Q: Which surface does this minibinder cover on its target, a DUF4825 domain-containing protein from Bacilli?

Target: MNLEQYNTDYVGDNSKVSQLAALQDYPEGYTYDHIEIQSDKEPYQLIVFLKVEKASDKVAEELQSNSQSLFDLIGNLEQVAFVDTTSQEEIAHFTRKD

Starting binder: QLAFFESEEDEFEFIRSILEKNGYDVSGYTLEDFLGNDPSSSDLLNRFWSLFGEKQEIARELGFDFNRMSLEERFRLMEALQ

Modelled complex:
């Protein structure tokens, strides 16, 4: 699916940001659950909570492409974290490379 | 505003309708709060997208290929899987 039409310049745009995060094609065994947005002060962060049904050792490498899509589509986003909803453990963390 | 909907009101009503038909109590969500980005609208959106993911998993088990479906087709499927 082409997500470019849903882009936004602002991470605080709840509707667009939640849509962009939910429509990502996550690795097998990982299902979108919800997000939290931290935009009170820089660096602006998006936290994506994923339900982990079948853990994979390579998931952090696969999530890099999801993070790049989010950085490309959300103009002022600086950090993305992916967190296991149940354990609350961080799966992966990415910083924009600009 | 989601590009699929012609207005934020249509978006809100669709989201609320889907959640209500799936057993959620939606009485605490208002259009005014949604338009104003009240914290309750983040909760509403989180519930909706979590349900969307659950319906997509059910649909995948039934043989649908979401990579070949438009967003509109996915929403129509979500309505059908209630």

A: It covers a helix and the neighboring strand, including target N14, S15, S18, Q19, A22, L23, Y32 and I35. Structures and outcomes here are all computed, so every verdict on binding is a prediction from a modeled interface. Each design is compared with the template, the best design so far.

Q: What does N46A do in the binder's third helix?

A: It comes out level in the prediction, so the template stays. N46 lies against target H34 and hydrogen-bonds to the backbone of target I35; alanine does neither. The binder shifts, losing hydrogen bonds to target N14 and S15 but gaining contacts with target A22, L23 and D25, which may compensate.

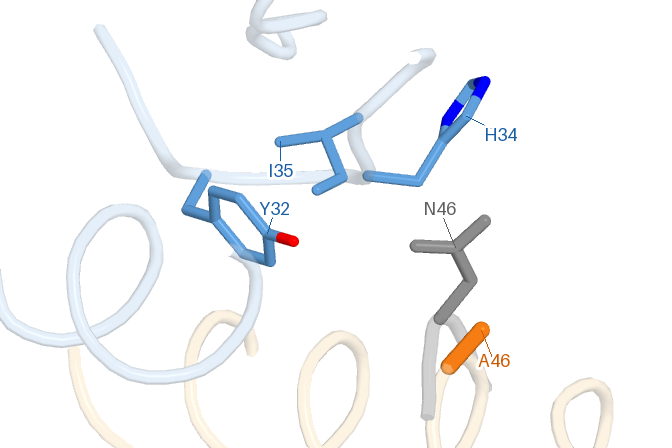
N46A beside target Y32, H34 and I35, with the old side chain gray, the new one orange and target residues blue. Only one of the repeated predictions is pictured each time, with dashes for its possible hydrogen bonds; only those that persist from model to model count as bonds in the text.

Q: What about A3E with R74H?

A: The pair is computed to be neutral and is not kept. Loop position 3 loses its contact with target Y6. In the fourth helix, histidine settles against target M1, which arginine only grazes, and binder S50 also meets target D33.

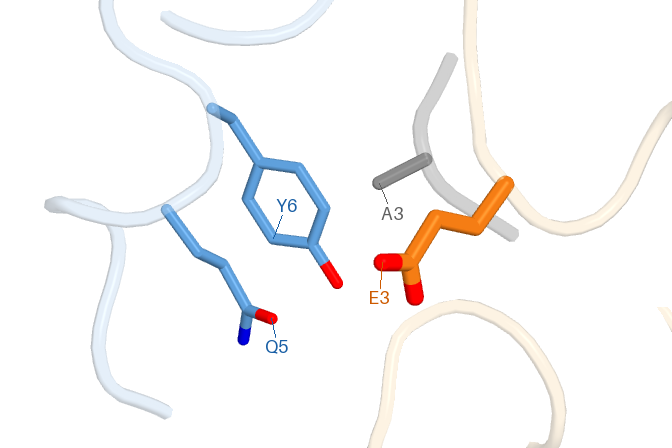
A3E near target Q5 and Y6.

Q: How does G53A fare?

A: It comes out far ahead in the prediction and becomes the template. Glycine in the third helix only brushes target T31, whereas alanine rests against target Y32. Binder N37 also gains a hydrogen bond to target N14, and binder E57 reaches target T31. In this background, the added methyl may fill a small gap and steady the helix.

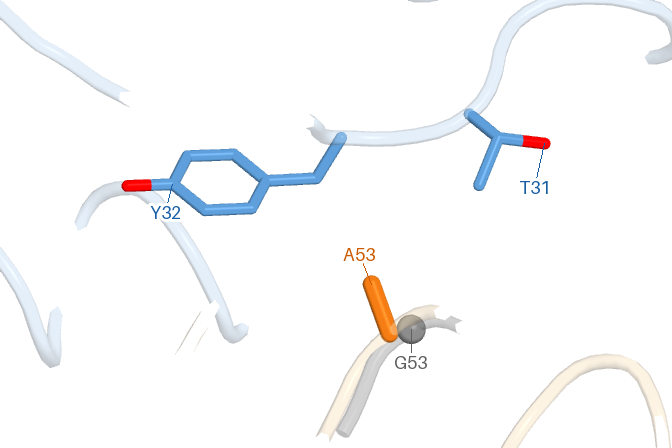
G53A beside target T31 and Y32.

Q: And L45M with L71I?

A: This design is much less likely to bind, by the model. L45 in the third helix sits against target N14 and S15, and methionine loses both. In the fourth helix, isoleucine keeps target M1 but trades target L23 for Y6, and the binder shifts. Both replacements are hydrophobic, so shape probably matters, though neither can be blamed alone.

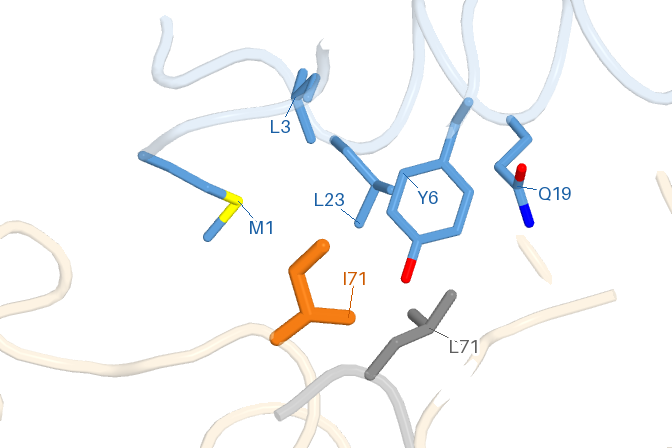
L71I among target M1, L3, Y6, Q19 and L23.

Q: What happens with L2R and S42L?

A: They outperform the template in silico, and both carry forward alongside G53A. Loop position 2 gives up target Q19. At position 42 in the third helix, serine's hydrogen bond to target N14 gives way to leucine nestled against target N14, I35 and I37. Covering those nonpolar isoleucines is a plausible source of the gain, but neither change appears alone.

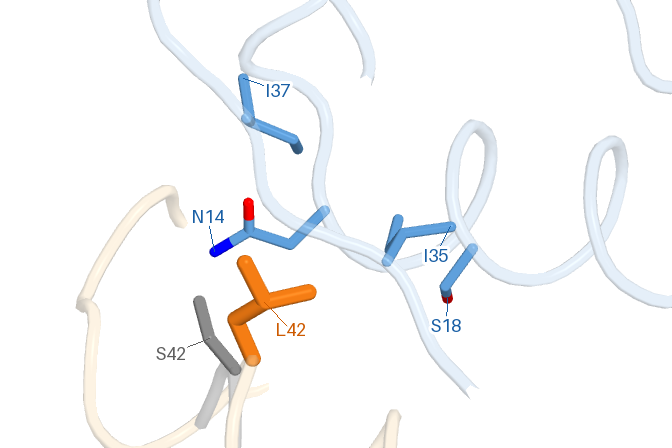
S42L beside target N14, S18, I35 and I37.

Q: How about I15L with L71V?

A: The pair is computed to be unfavorable. Position 15 in the first helix makes no lasting target contact either way. Valine keeps the contacts L71 now has with target Y6 and L23 and adds target M1, while binder F34 leaves target S15. These contacts do not clearly explain the decline.

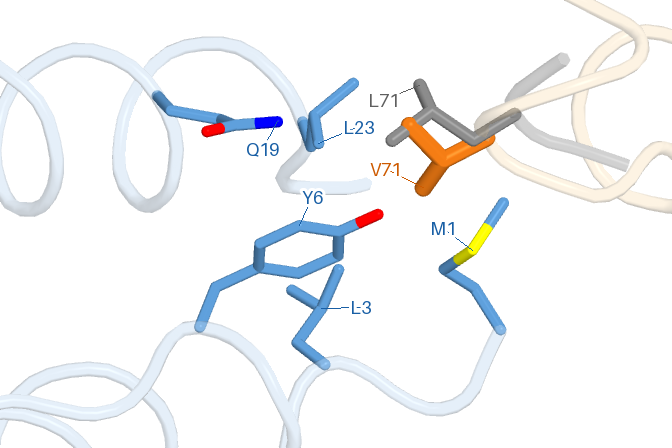
L71V among target M1, L3, Y6, Q19 and L23.

Q: What do E57Q and N67S do together?

A: They tie with the template in silico, so it stays. E57 in the third helix touches target T31 but sits near the like charge of target E53. Glutamine removes that charge and most of the contact, possibly an even trade. Loop residue N67 has only a faint touch on target D25 to lose.

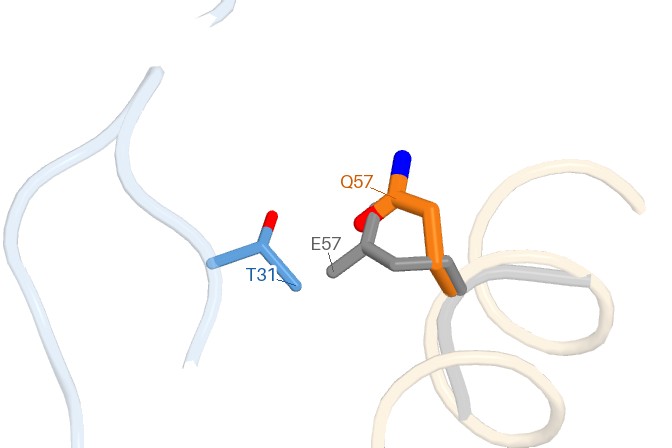
E57Q near target T31.

Q: And G36N with D38P?

A: This design falls far behind in the prediction. In the template's loop, G36 skims target G12 and N14, and the D38 backbone hydrogen-bonds to target N14. The variant cannot be placed reliably, so its contacts are unknown. Losing flexible glycine, adding rigid proline, or both, may distort the loop.

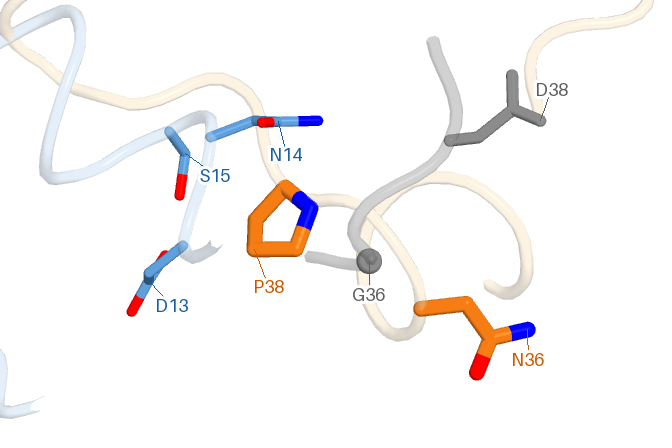
G36N and D38P laid onto the template's pose, near target D13, N14 and S15.

Q: What about D38S with A53G?

A: The design is about as likely to bind, by the model, and the template keeps D38 and A53. Serine preserves the backbone bond to target N14, while binder positions 53 and 49 both lose target Y32. New hydrogen bonds from binder N37 and E11 to target N14 and S15 may compensate. Alanine's large earlier benefit thus seems to depend on context.

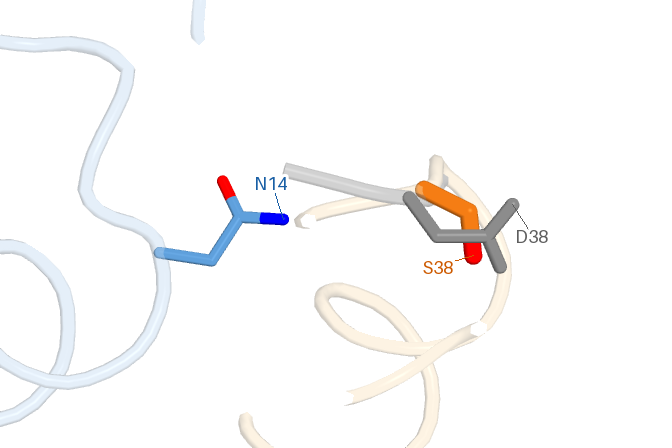
D38S beside target N14.

Q: What does S50D do?

A: It is computed to be strongly unfavorable. S50 in the third helix lightly touches target Y32 and D33, and with aspartate no dependable bound arrangement emerges. Repulsion from the negative charge of target D33 is a reasonable inference.

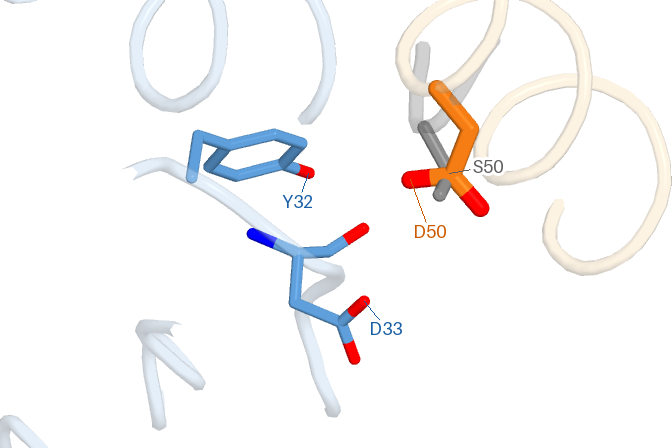
S50D near target Y32 and D33.

Q: How does W49Y fare?

A: It matches the template in silico and is not adopted. Tyrosine fills the same site as this third-helix tryptophan, against target S18, Q19, A22 and Y32, and hydrogen-bonds to target Q19 instead of S18. Either large aromatic side chain appears to suit it.

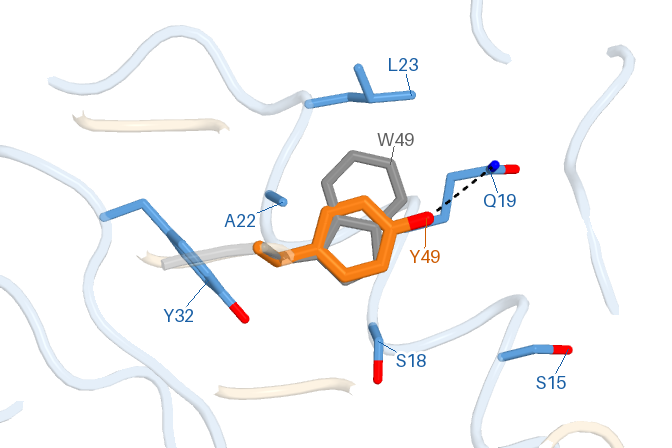
W49Y among target S18, Q19, A22 and Y32.

Q: And F52D?

A: Binding becomes far less likely, by the model. F52 in the third helix leans on target L23, and the aspartate variant has no trustworthy placement. A short, charged side chain probably cannot replace a nonpolar ring against leucine.

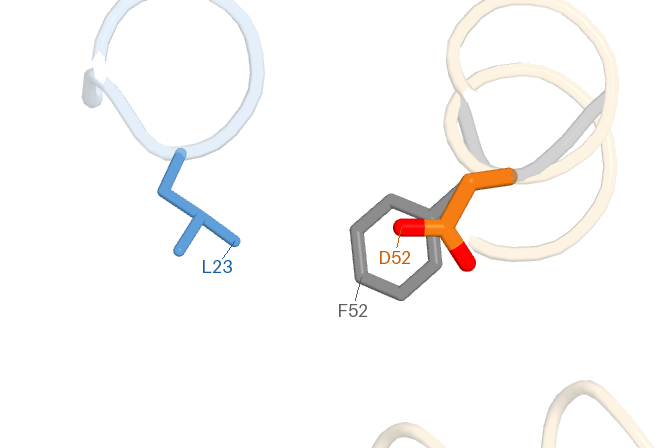
F52D laid onto the template's pose, beside target L23.

Q: What happens with L42Q and E57Q?

A: The pair underperforms badly in silico. Q42 keeps target N14 but loses target I35 and I37, and Q57 only grazes target T31. Hydrogen bonds from binder D38 and W49 also disappear. Since E57Q is tolerated alongside N67S, the lost hydrophobic contact at 42 is the likelier cause.

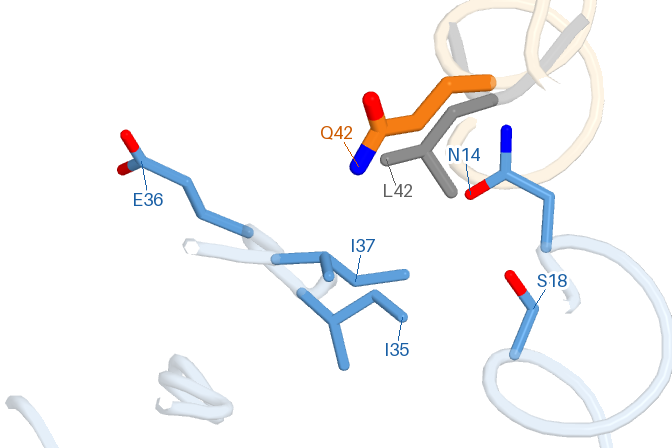
L42Q beside target N14, S18, I35 and I37.

Q: What does E57Q do alone?

A: It comes out even in the prediction, leaving the template in place. The contact with target T31 goes, as does the salt bridge between binder E54 and target K51, so neither seems essential. This further implicates L42Q in the previous design.

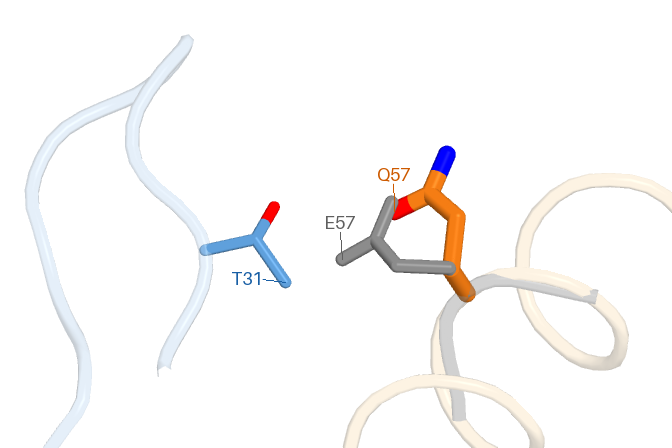
E57Q beside target T31.

Q: How about W49Y with E57K?

A: The combination is computed to be neutral and is not carried forward. Tyrosine again fills tryptophan's site and bonds to target Q19. Lysine turns the like-charge pairing with target E53 into a salt bridge, which may add little because water competes for both charges.

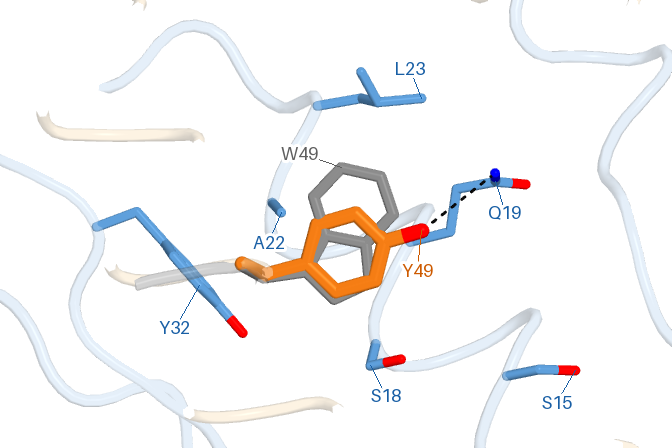
W49Y near target S18, Q19, A22 and Y32.

Q: And W49H with L71T?

A: The prediction puts this design far behind. Histidine keeps tryptophan's neighbors and bonds to target Q19, but offers a smaller, more polar ring. Threonine swaps leucine's contacts with target Y6 and L23 for glancing touches, and binder A53, E54 and E57 lose their target partners. Reduced nonpolar coverage at either changed position could be responsible.

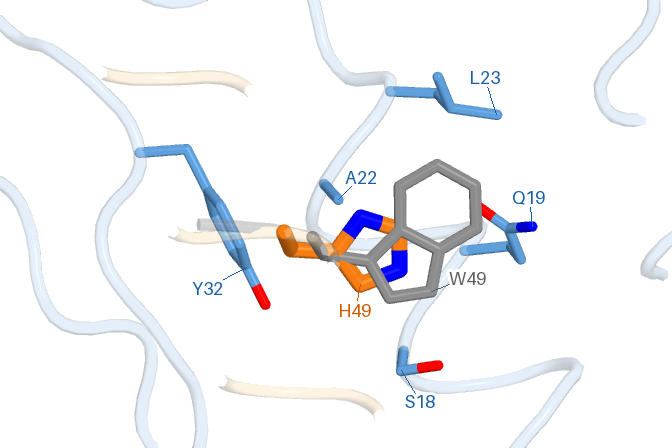
W49H among target S18, Q19, A22, L23 and Y32.

Q: What does D38A do?

A: It makes no real difference in silico, and the template stays. The backbone bond to target N14 fades to a light touch, but binder N37 moves against that residue and hydrogen-bonds to its backbone. The loop seems able to hold this spot in more than one way.

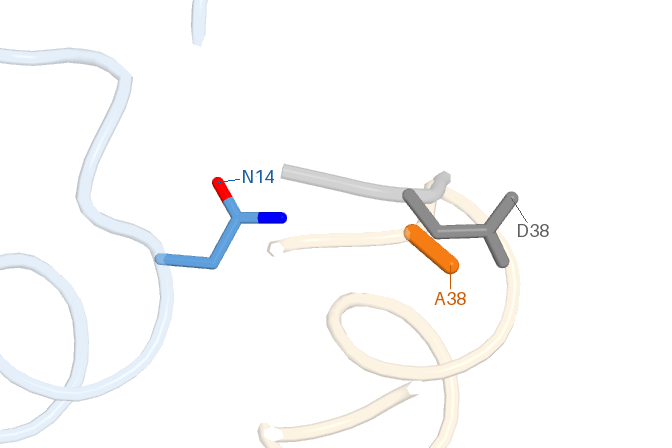
D38A beside target N14.

Q: What about D38K with L71E?

A: They are computed to be highly unfavorable. Lysine retains the backbone bond to target N14. Glutamate touches target M1 and Y6 and hydrogen-bonds to target Q5 and Y6, but leaves target L23. As position 38 tolerates serine and alanine, a charge in leucine's nonpolar site is the likelier problem, though lysine may contribute.

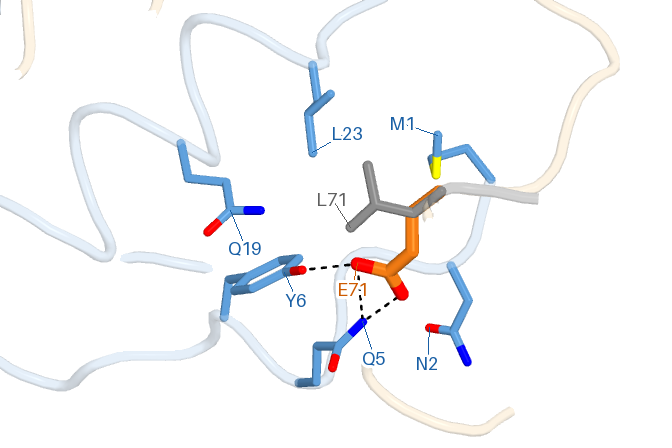
L71E among target M1, Q5, Y6 and L23.

Q: Which design is best overall?

A: The template carrying L2R, S42L and G53A, which comes out far ahead of the start in the prediction and has a confidently modeled interface.

Final binder: QRAFFESEEDEFEFIRSILEKNGYDVSGYTLEDFLGNDPSSLDLLNRFWSLFAEKQEIARELGFDFNRMSLEERFRLMEALQ

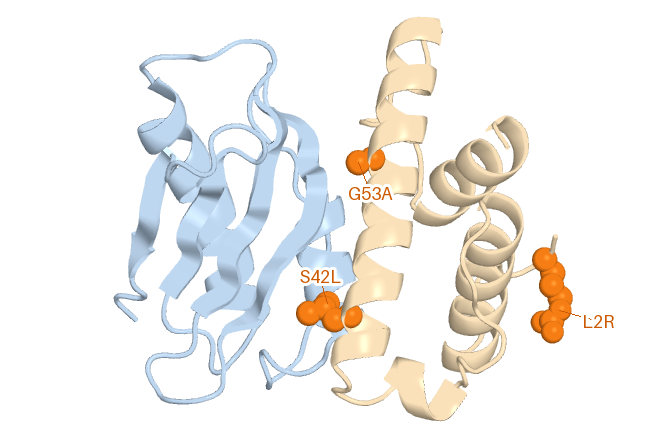
The final complex, with the target pale blue, the binder pale orange and side chains that differ from the start as orange spheres.

Q: What does this target want from a binder?

A: The predictions favor a closely fitted, largely nonpolar face on the binder's third helix. That means leucine at 42 against target I35 and I37, tryptophan or tyrosine at 49 between the target helix and target Y32, and phenylalanine at 52 against target L23. Alanine at 53, against target Y32, helps greatly in one background but is dispensable in another.

They also favor keeping leucine at 45, by target N14 and S15, and at 71, by target Y6 and L23, although that evidence comes from paired changes. The binder's polar side chains at 38, 46 and 57 are more forgiving, and an added salt bridge brings no predicted gain.

The predictions argue against aspartate at 50 or 52, polar replacements for the leucines at 42 and 71, and G36N combined with D38P in the loop beside target N14.